Designing an antibody against a putative pterin-4-alpha-carbinolamine dehydratase

An aspartate sits in a loop of this putative pterin-4-alpha-carbinolamine dehydratase, offering its negative charge to the antibody. Around it, a helix and several strands complete the site. The structures and binding effects described here are all computed, and none is measured.

Target sequence: MLCSCMGLAKLSDEQIQTALQDLEGWSVVDGKLHKEFQFSDFNEAFGFMARASMHIEKMNHHPEWFNVYNKLVVDLMTHDASGITENDTNLAKILNSL

Starting antibody Fv: VH: EVQLQQSGAELVRPGALVKLSCKASGFDIKLYAIHWVKQRPEQGLELIGWIDPFNGKIIYDPKFQDKASITADTSSNTAYLQLSSLTSEDTAVYYCARTDHRSPAYWGQGTTLTVSS VL: DIKMTQSPSSMSASLGESVTITCKASRDISFYLSWYQQKPWKSPKTLIYYAIMLYDGVPSRFSGSGSGQDYSLTISSLESDDTATYYCLQYDEDPYTFGSGTKLELK

This is the structural model for those sequences.
């Protein structure tokens, strides 16, 4: 599904603040939705990423993330909108449910 | 095209108060943390503190908590560093920096402050 | 506060050589470390974030490595333009703290 032709709207600061109320552990850092996950070991971090990848593929919306051992830093934004959109807040919600 | 333009050099007397500015262009200051860094002549870099204008969080290094006051004005896209009760130890170059990947990344040109009797 | 012990404080090396600068944190900082280059009378320039990730436009002869408490910046094939002071910064814990710097001179 191609979402660029639908013109996903950049969320306002107020809309982001509202969304964050339901996104435990997420915040705005450097213009992106940001959360740092810590796992017991690499296997748990990799397993989380593998489960996440199924949803990411279905949404066709990919995070920036950095994994080192048991740590995963996730940043979400929508390049076409030059900001945070509903795709980002929806993915953040999914990642919190895994 | 991210740019941080800092205010001009200051020459002030001990005991005075000064407010330094850092004007952002190419990005919305509301969405990014701004750090302030001090560098005394021939010395290393010291973090003074930083502000996150999105949520209003301000963090100071304890050494500067009674010396510095960091603010931001999102309508003018400008961050400020106020220094009070100035002494010769405050003579330094002061940098502002926008973060990327959580750490200072894009630096202003610096403001030289000289505190002299 | 996390103390960053940077070494050496100064060094000299010849063009084309490889040098390594180290930073040791007083505790595990989990790759939350950046490296900066500062030339005389200039603002710092950001080289590396997350200990190993190179910023766009930074020459590939710069590389970062390390984990836990121990981190390194390696500059291979030194050029005259590399004469500068180098700083690490930890950003795992507030307040963020810089290393004391390493002054690199060629020759």
């Amino acid at each position: 599904m191609l979402c660029s032709c639908m013109g996903l709207a950049k969320l306002s600061d107020e809309q982001i603040q509202t969304a964050l109320q339901d996104l435990e552990g997420w915040s705005v850092v450097d213009g992106k939705l940001h959360k740092e996950f810590q796992f017991s070991d690499f296997n748990e971090a990799f397993g989380f990423m593998a489960r996440a990848s199924m949803h990411i593929e279905k949404m066709n919306h990919h995070p920036e993330w950095f994994n080192v051992y048991n740590k995963l830093v996730v940043d979400l934004m929508t390049h076409d909108a030059s900001g945070i959109t509903e795709n980002d807040t929806n993915l953040a919600k999914i990642l919190n449910s895994l | 095209e991210v740019q941080l333009q800092q205010s001009g050099a200051e020459l002030v007397r001990p005991g005075a108060l000064v407010k330094l500015s850092c004007k952002a262009s190419g990005f919305d200051i509301k969405l990014y943390a701004i750090h302030w860094v001090k560098q005394r002549p021939e010395q290393g870099l010291e973090l003074i503190g930083w502000i996150d204008p999105f949520n209003g969080k301000i963090i100071y290094d304890p050494k500067f908590q009674d010396k510095a006051s960091i603010t931001a004005d999102t309508s003018s896209n400008t961050a400020y560093l106020q220094l009070s009760s100035l002494t010769s130890e405050d003579t330094a170059v002061y940098y502002c920096a926008r973060t990327d990947h959580r750490s200072p990344a894009y630096w202003g040109q610096g403001t030289t402050l000289t505190v002299s009797s | 506060d996390i103390k960053m012990t940077q070494s050496p404080s100064s060094m000299s090396a010849s063009l084309g050589e490889s040098v390594t600068i180290t930073c040791k944190a007083s505790r595990d900082i989990s790759f939350y470390l950046s490296w900066y280059q500062q030339k005389p009378w200039k603002s710092p320039k950001t080289l590396i974030y997350y200990a190993i990730m190179l910023y766009d436009g930074v020459p590939s002869r710069f590389s970062g490595s390390g984990s836990g408490q121990d981190y390194s910046l390696t500059i291979s094939s030194l050029e005259s333009d590399d004469t500068a002071t180098y700083y690490c910064l930890q950003y795992d814990e507030d307040p963020y703290t810089f290393g004391s710097g390493t002054k690199l001179e060629l020759k």

H: and L: mark the antibody's heavy and light chains, and residues without a prefix belong to the target. Numbering is sequential along each chain. Each candidate is compared with the template, the best design so far.

1. The first candidate changes R to G at position H:102, F to R at L:31 and Y to R at L:32. In CDR-H3, H:R102 forms a salt bridge with E36 and contacts H34 and the loop aspartate, D30. In CDR-L1, L:F31 rests on V68, while L:Y32 hydrogen-bonds to E36 and lies against K71 and V73. Predicted binding is much weaker, and no reliable complex emerges. Removing both partners of E36 may contribute.

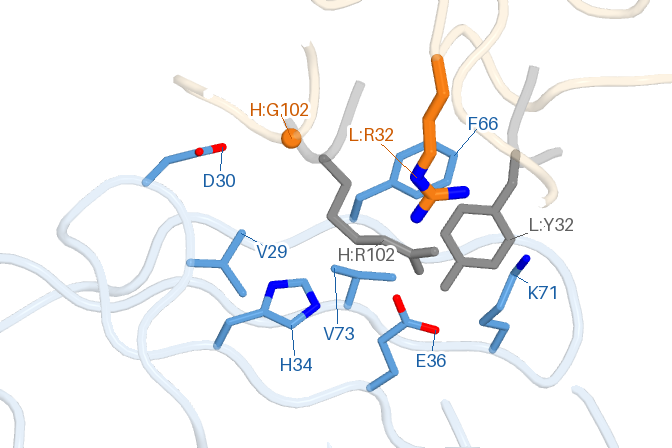
R to G at H:102 and Y to R at L:32 near D30, H34, E36 and K71, with old side chains gray, new ones orange and target residues blue. Each close-up shows one of several predicted models, with close polar atoms joined by dashes; the discussion ignores those that don't recur across predictions.

2. Next come Y to F at position H:32, F to W at H:54 and T to S at H:99. H:Y32 covers D30 and G31, H:T99 hydrogen-bonds to D30, and H:F54 in CDR-H2 lies against V28 and the helix residues D13, I16 and Q17. The calculation favors the set, which becomes the template. The new side chains keep the same partners. The backbones of H:L31 and H:A33 gain hydrogen bonds to D30, those from H:H101 to D30 and H:54 to Q17 disappear, and H:D100 no longer crowds D30 with a like charge. A better fit around the aspartate is plausible, though no substitution can be credited alone.

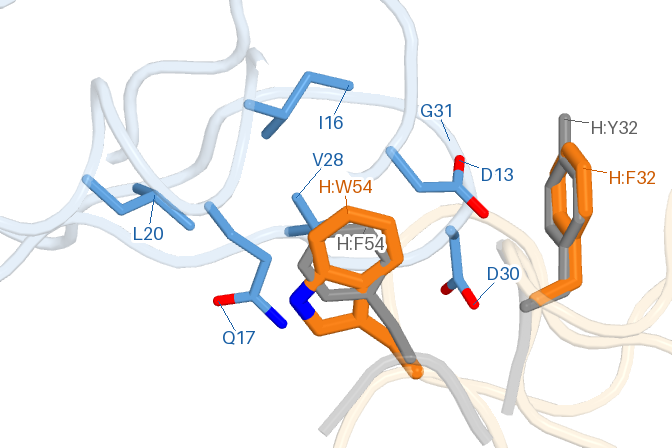
F to W at H:54 and Y to F at H:32, with D13, I16, Q17, V28, D30 and G31.

3. This candidate pairs L to Y at position H:31 with Y to R at L:96. H:L31 in CDR-H1 binds D30 and G31 backbone to backbone, while L:Y96 in CDR-L3 has no steady contact. Predicted binding is improved, and both are carried forward. H:Y31 keeps the backbone bonds and reaches D13, packing against it and forming a hydrogen bond. L:R96 makes no steady contact either, so the tyrosine is the likelier, though unproven, contributor.

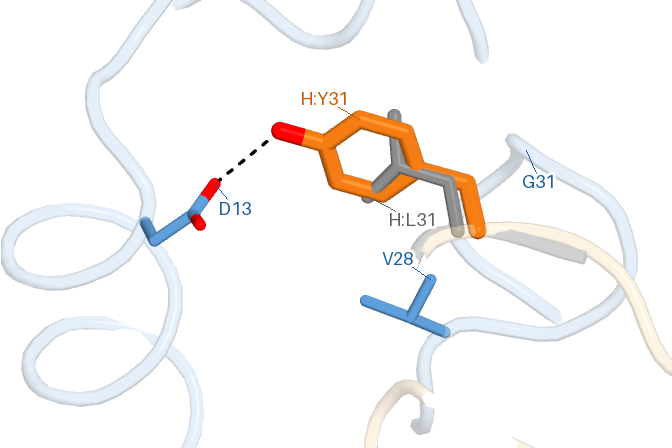
L to Y at H:31, beside D13, V28 and G31.

4. S to N at position L:30 replaces a CDR-L1 serine that only grazes K71. Predicted binding is essentially unchanged, and the template stays. The asparagine packs against K71 and gains a backbone hydrogen bond, while L:F31 trades contact with F66 for Y69. Extra contacts need not add up to a gain.

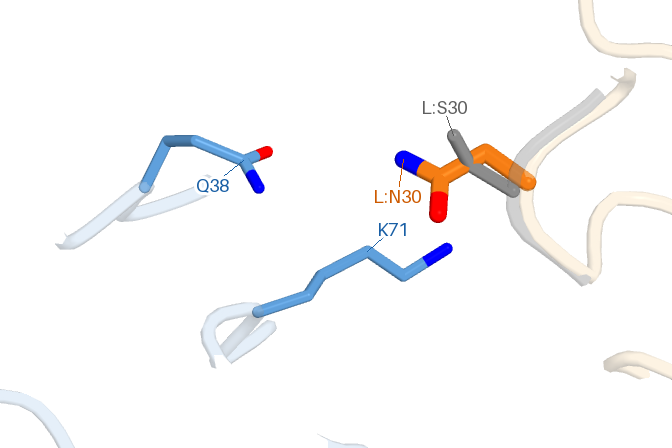
S to N at L:30, with Q38 and K71.

5. Three substitutions meet at the target's loop: F to Y at position H:32, S to Y at H:99 and D to N at H:100. H:F32 covers D30 and G31, H:S99 hydrogen-bonds to D30, and H:D100 brushes it. The candidate comes out far behind in the prediction, without a dependable pose. A large ring at H:99 may crowd the loop, but this combination cannot establish that.

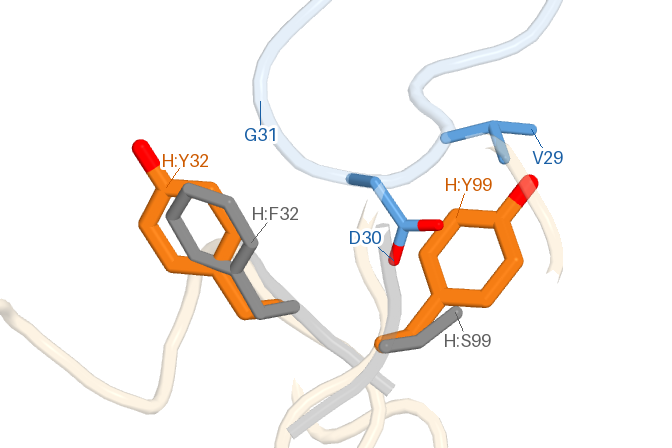
F to Y at H:32 and S to Y at H:99, overlaid on the template's pose near V29, D30 and G31.

6. N to Q at position H:55 lengthens a CDR-H2 side chain that has no steady contact. The substitution is expected to enhance affinity and joins the template. Glutamine just reaches S27, V28 and V29. Its extra methylene may help it meet this strand, although such light contacts explain little.

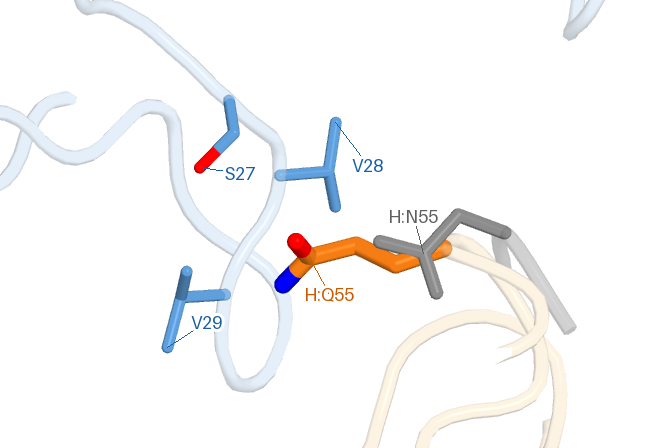
N to Q at H:55, alongside S27, V28 and V29.

7. S to Y at position H:99 now appears alone, replacing the serine that hydrogen-bonds to D30. Predicted binding is sharply reduced. Tyrosine loses the bond and hardly meets D30, probably because its ring holds the hydroxyl too far out. This substitution could by itself account for candidate 5.

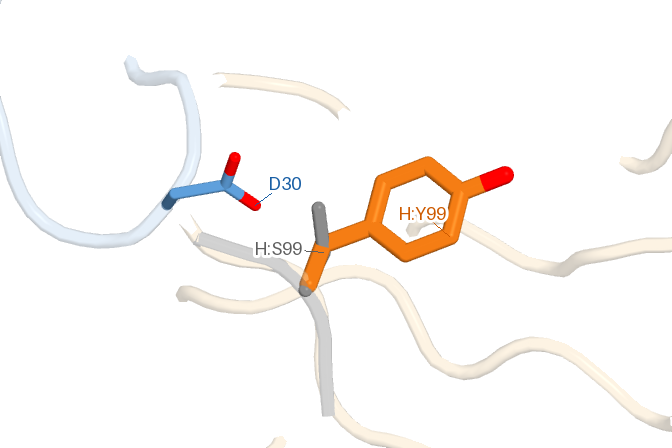
S to Y at H:99, next to D30.

8. A to Y at position H:33 accompanies S to D at H:99. Both original residues hydrogen-bond to D30, the alanine through its backbone. The pair is strongly disfavored by the calculation, and the pose is uncertain. Aspartate would face a like charge and tyrosine adds bulk, so either could disrupt the grip on the loop.

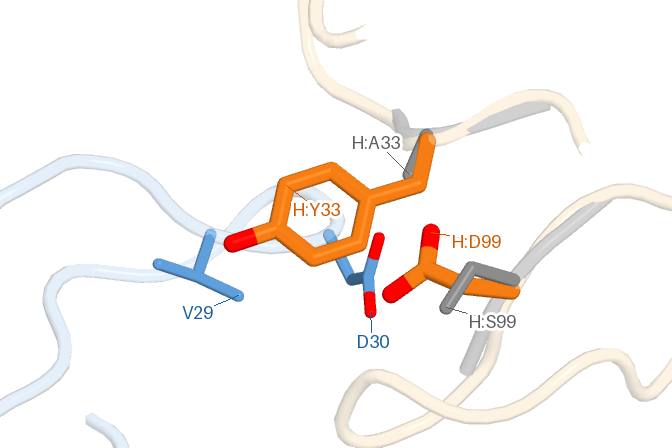
A to Y at H:33 and S to D at H:99, overlaid on the template's pose with V29 and D30.

9. Here D to L at position H:100 joins Y to E at L:50. H:D100 skims D30, and L:Y50 in CDR-L2 packs against F66. Predicted binding is far weaker. Both replacements still touch the same partners. Glutamate is probably a poor match for a phenyl ring, especially with D75 nearby, but the leucine may share the blame.

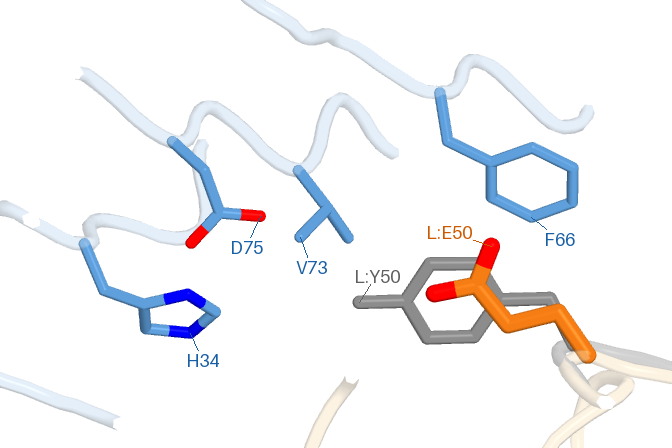
Y to E at L:50, with H34, F66, V73 and D75.

10. Y to R at position L:50 puts a positive charge in place of the ring on F66. This is expected to reduce affinity. Arginine still lies against F66, but L:I52 loses that contact, L:Y32 stops packing on K71, and H:R102 leaves H34. The flexible side chain may support its neighbors less well than tyrosine.

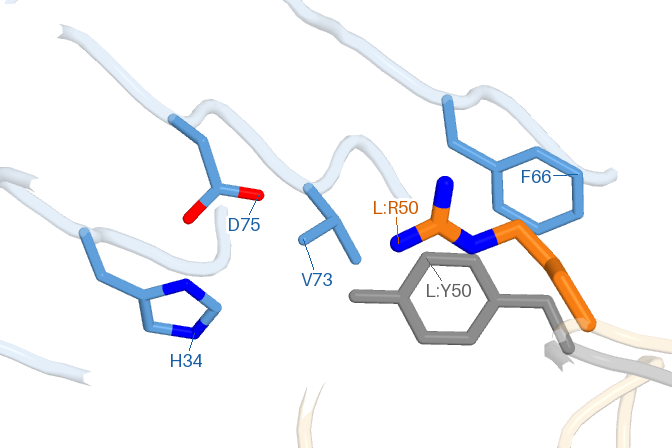
Y to R at L:50, with H34, F66, V73 and D75.

11. Y to V at position L:50 swaps the same F66 partner for a small hydrophobic residue. The candidate comes out behind in the prediction. Valine makes no steady contact and seems too short. Together, the variants here suggest that both reach and an aromatic face matter.

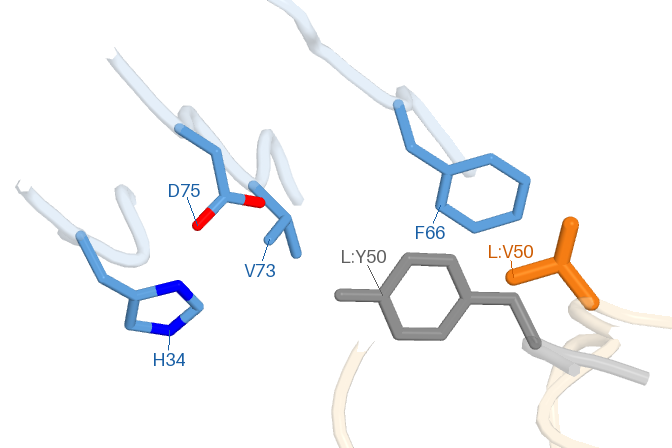
Y to V at L:50, with H34, F66, V73 and D75.

12. D to I at position H:52 alters a CDR-H2 residue in faint contact with V28. The calculation heavily disfavors it. Isoleucine has no steady contact, while H:Q55 gains a hydrogen bond to the V28 backbone. The contacts do not explain so large a drop; perhaps the aspartate helps shape its own loop.

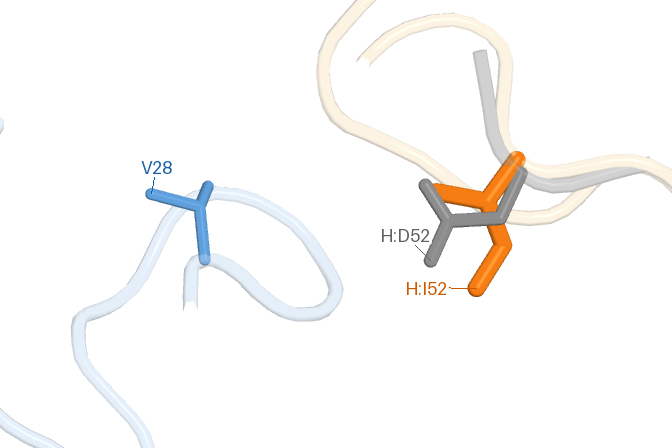
D to I at H:52, near V28.

13. F to Y at position H:32, W to F at H:54 and S to T at H:99 reverse candidate 2. H:F32 and H:S99 engage D30, and H:W54 spans D13, I16, Q17 and V28. Predicted binding is reduced. These partners remain, but H:A33 loses its bond to D30, H:H101 regains one, and H:D100 again approaches the like charge. The mirror-image result supports the trio as a group.

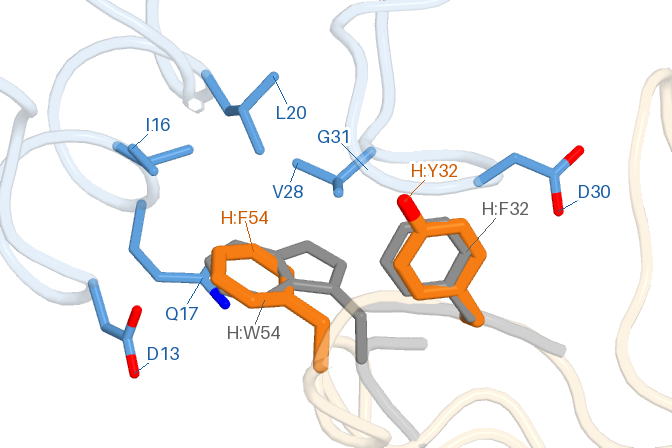
W to F at H:54 and F to Y at H:32, with D13, I16, Q17, V28, D30 and G31.

14. This candidate makes Y to Q at position H:31, W to D at H:54 and Y to V at L:32. The heavy-chain rings both contact D13 and V28, while L:Y32 engages E36 and K71. Predicted binding is much weaker, with no trustworthy pose. Lost aromatic surface and a new acid near D13 are likely causes, though their shares are unknown.

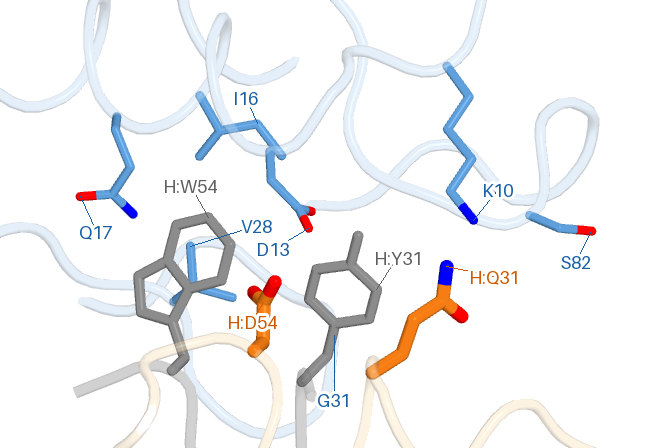
Y to Q at H:31 and W to D at H:54, with D13, I16, Q17, V28 and G31.

15. K to P at position H:30 replaces the CDR-H1 lysine that forms a salt bridge with D13. The calculation disfavors the substitution. Proline makes no steady contact, and new packing between H:W54 and L20 does not compensate. The lost charge pair is the simplest explanation, though proline may also constrain the loop.

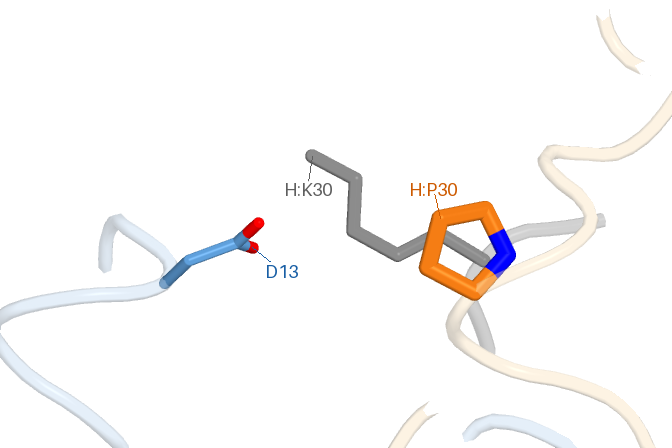
K to P at H:30, beside D13.

16. D to N at position H:100 comes with R to L at H:102 and S to A at L:30. H:D100 and L:S30 lightly touch D30 and K71, respectively, while H:R102 contacts D30, H34 and E36. Predicted binding is weaker. The light touches persist, and leucine keeps the backbone bond to D30 and packs on V29 and H34. The missing E36 salt bridge is the leading suspect, although it is not tested alone.

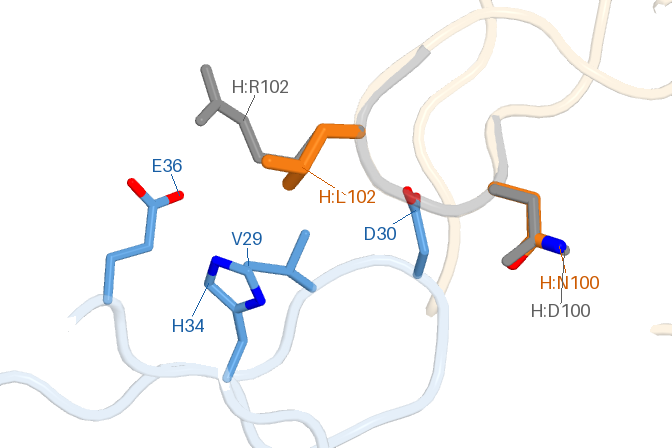
R to L at H:102 and D to N at H:100, with V29, D30, H34 and E36.

The best design is candidate 6, which comes out far ahead of the start in the prediction and has a confidently modelled interface. It carries H:Y31, H:F32, H:W54, H:Q55, H:S99 and L:R96.

Final sequence: VH: EVQLQQSGAELVRPGALVKLSCKASGFDIKYFAIHWVKQRPEQGLELIGWIDPWQGKIIYDPKFQDKASITADTSSNTAYLQLSSLTSEDTAVYYCARSDHRSPAYWGQGTTLTVSS VL: DIKMTQSPSSMSASLGESVTITCKASRDISFYLSWYQQKPWKSPKTLIYYAIMLYDGVPSRFSGSGSGQDYSLTISSLESDDTATYYCLQYDEDPRTFGSGTKLELK

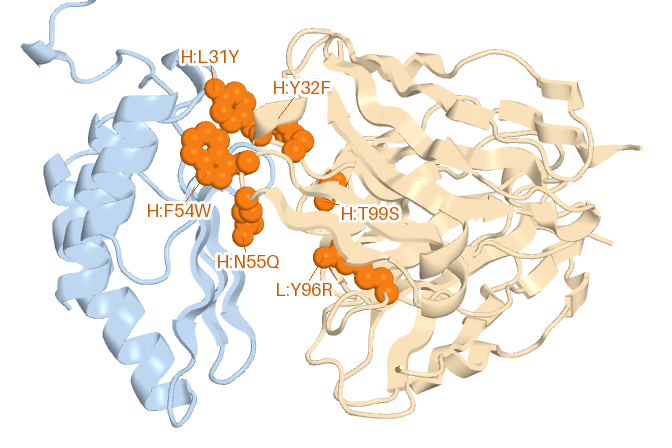
The final complex, with the target pale blue, the antibody pale orange and side chains that differ from the start as orange spheres.

The predictions favor a binder that surrounds D30 with hydrogen bonds, from the backbone at H:31, H:33 and H:102 and from a small hydroxyl side chain at H:99, with a ring at H:32 covering the loop. They favor positive partners for the other acids, H:K30 for D13 and H:R102 for E36, each backed by a tyrosine, H:Y31 and L:Y32. A large aromatic at H:54 suits the patch around I16 and V28, and tyrosine at L:50 suits F66, flanked by the hydrophobic L:I52 and L:M53. Glutamine is preferred to asparagine at H:55, and aspartate to isoleucine at H:52. The calculations argue against bulk at H:99, giving up either salt bridge, and charged or short side chains at L:50. With less certainty, they also argue against new acids facing D13 or D30.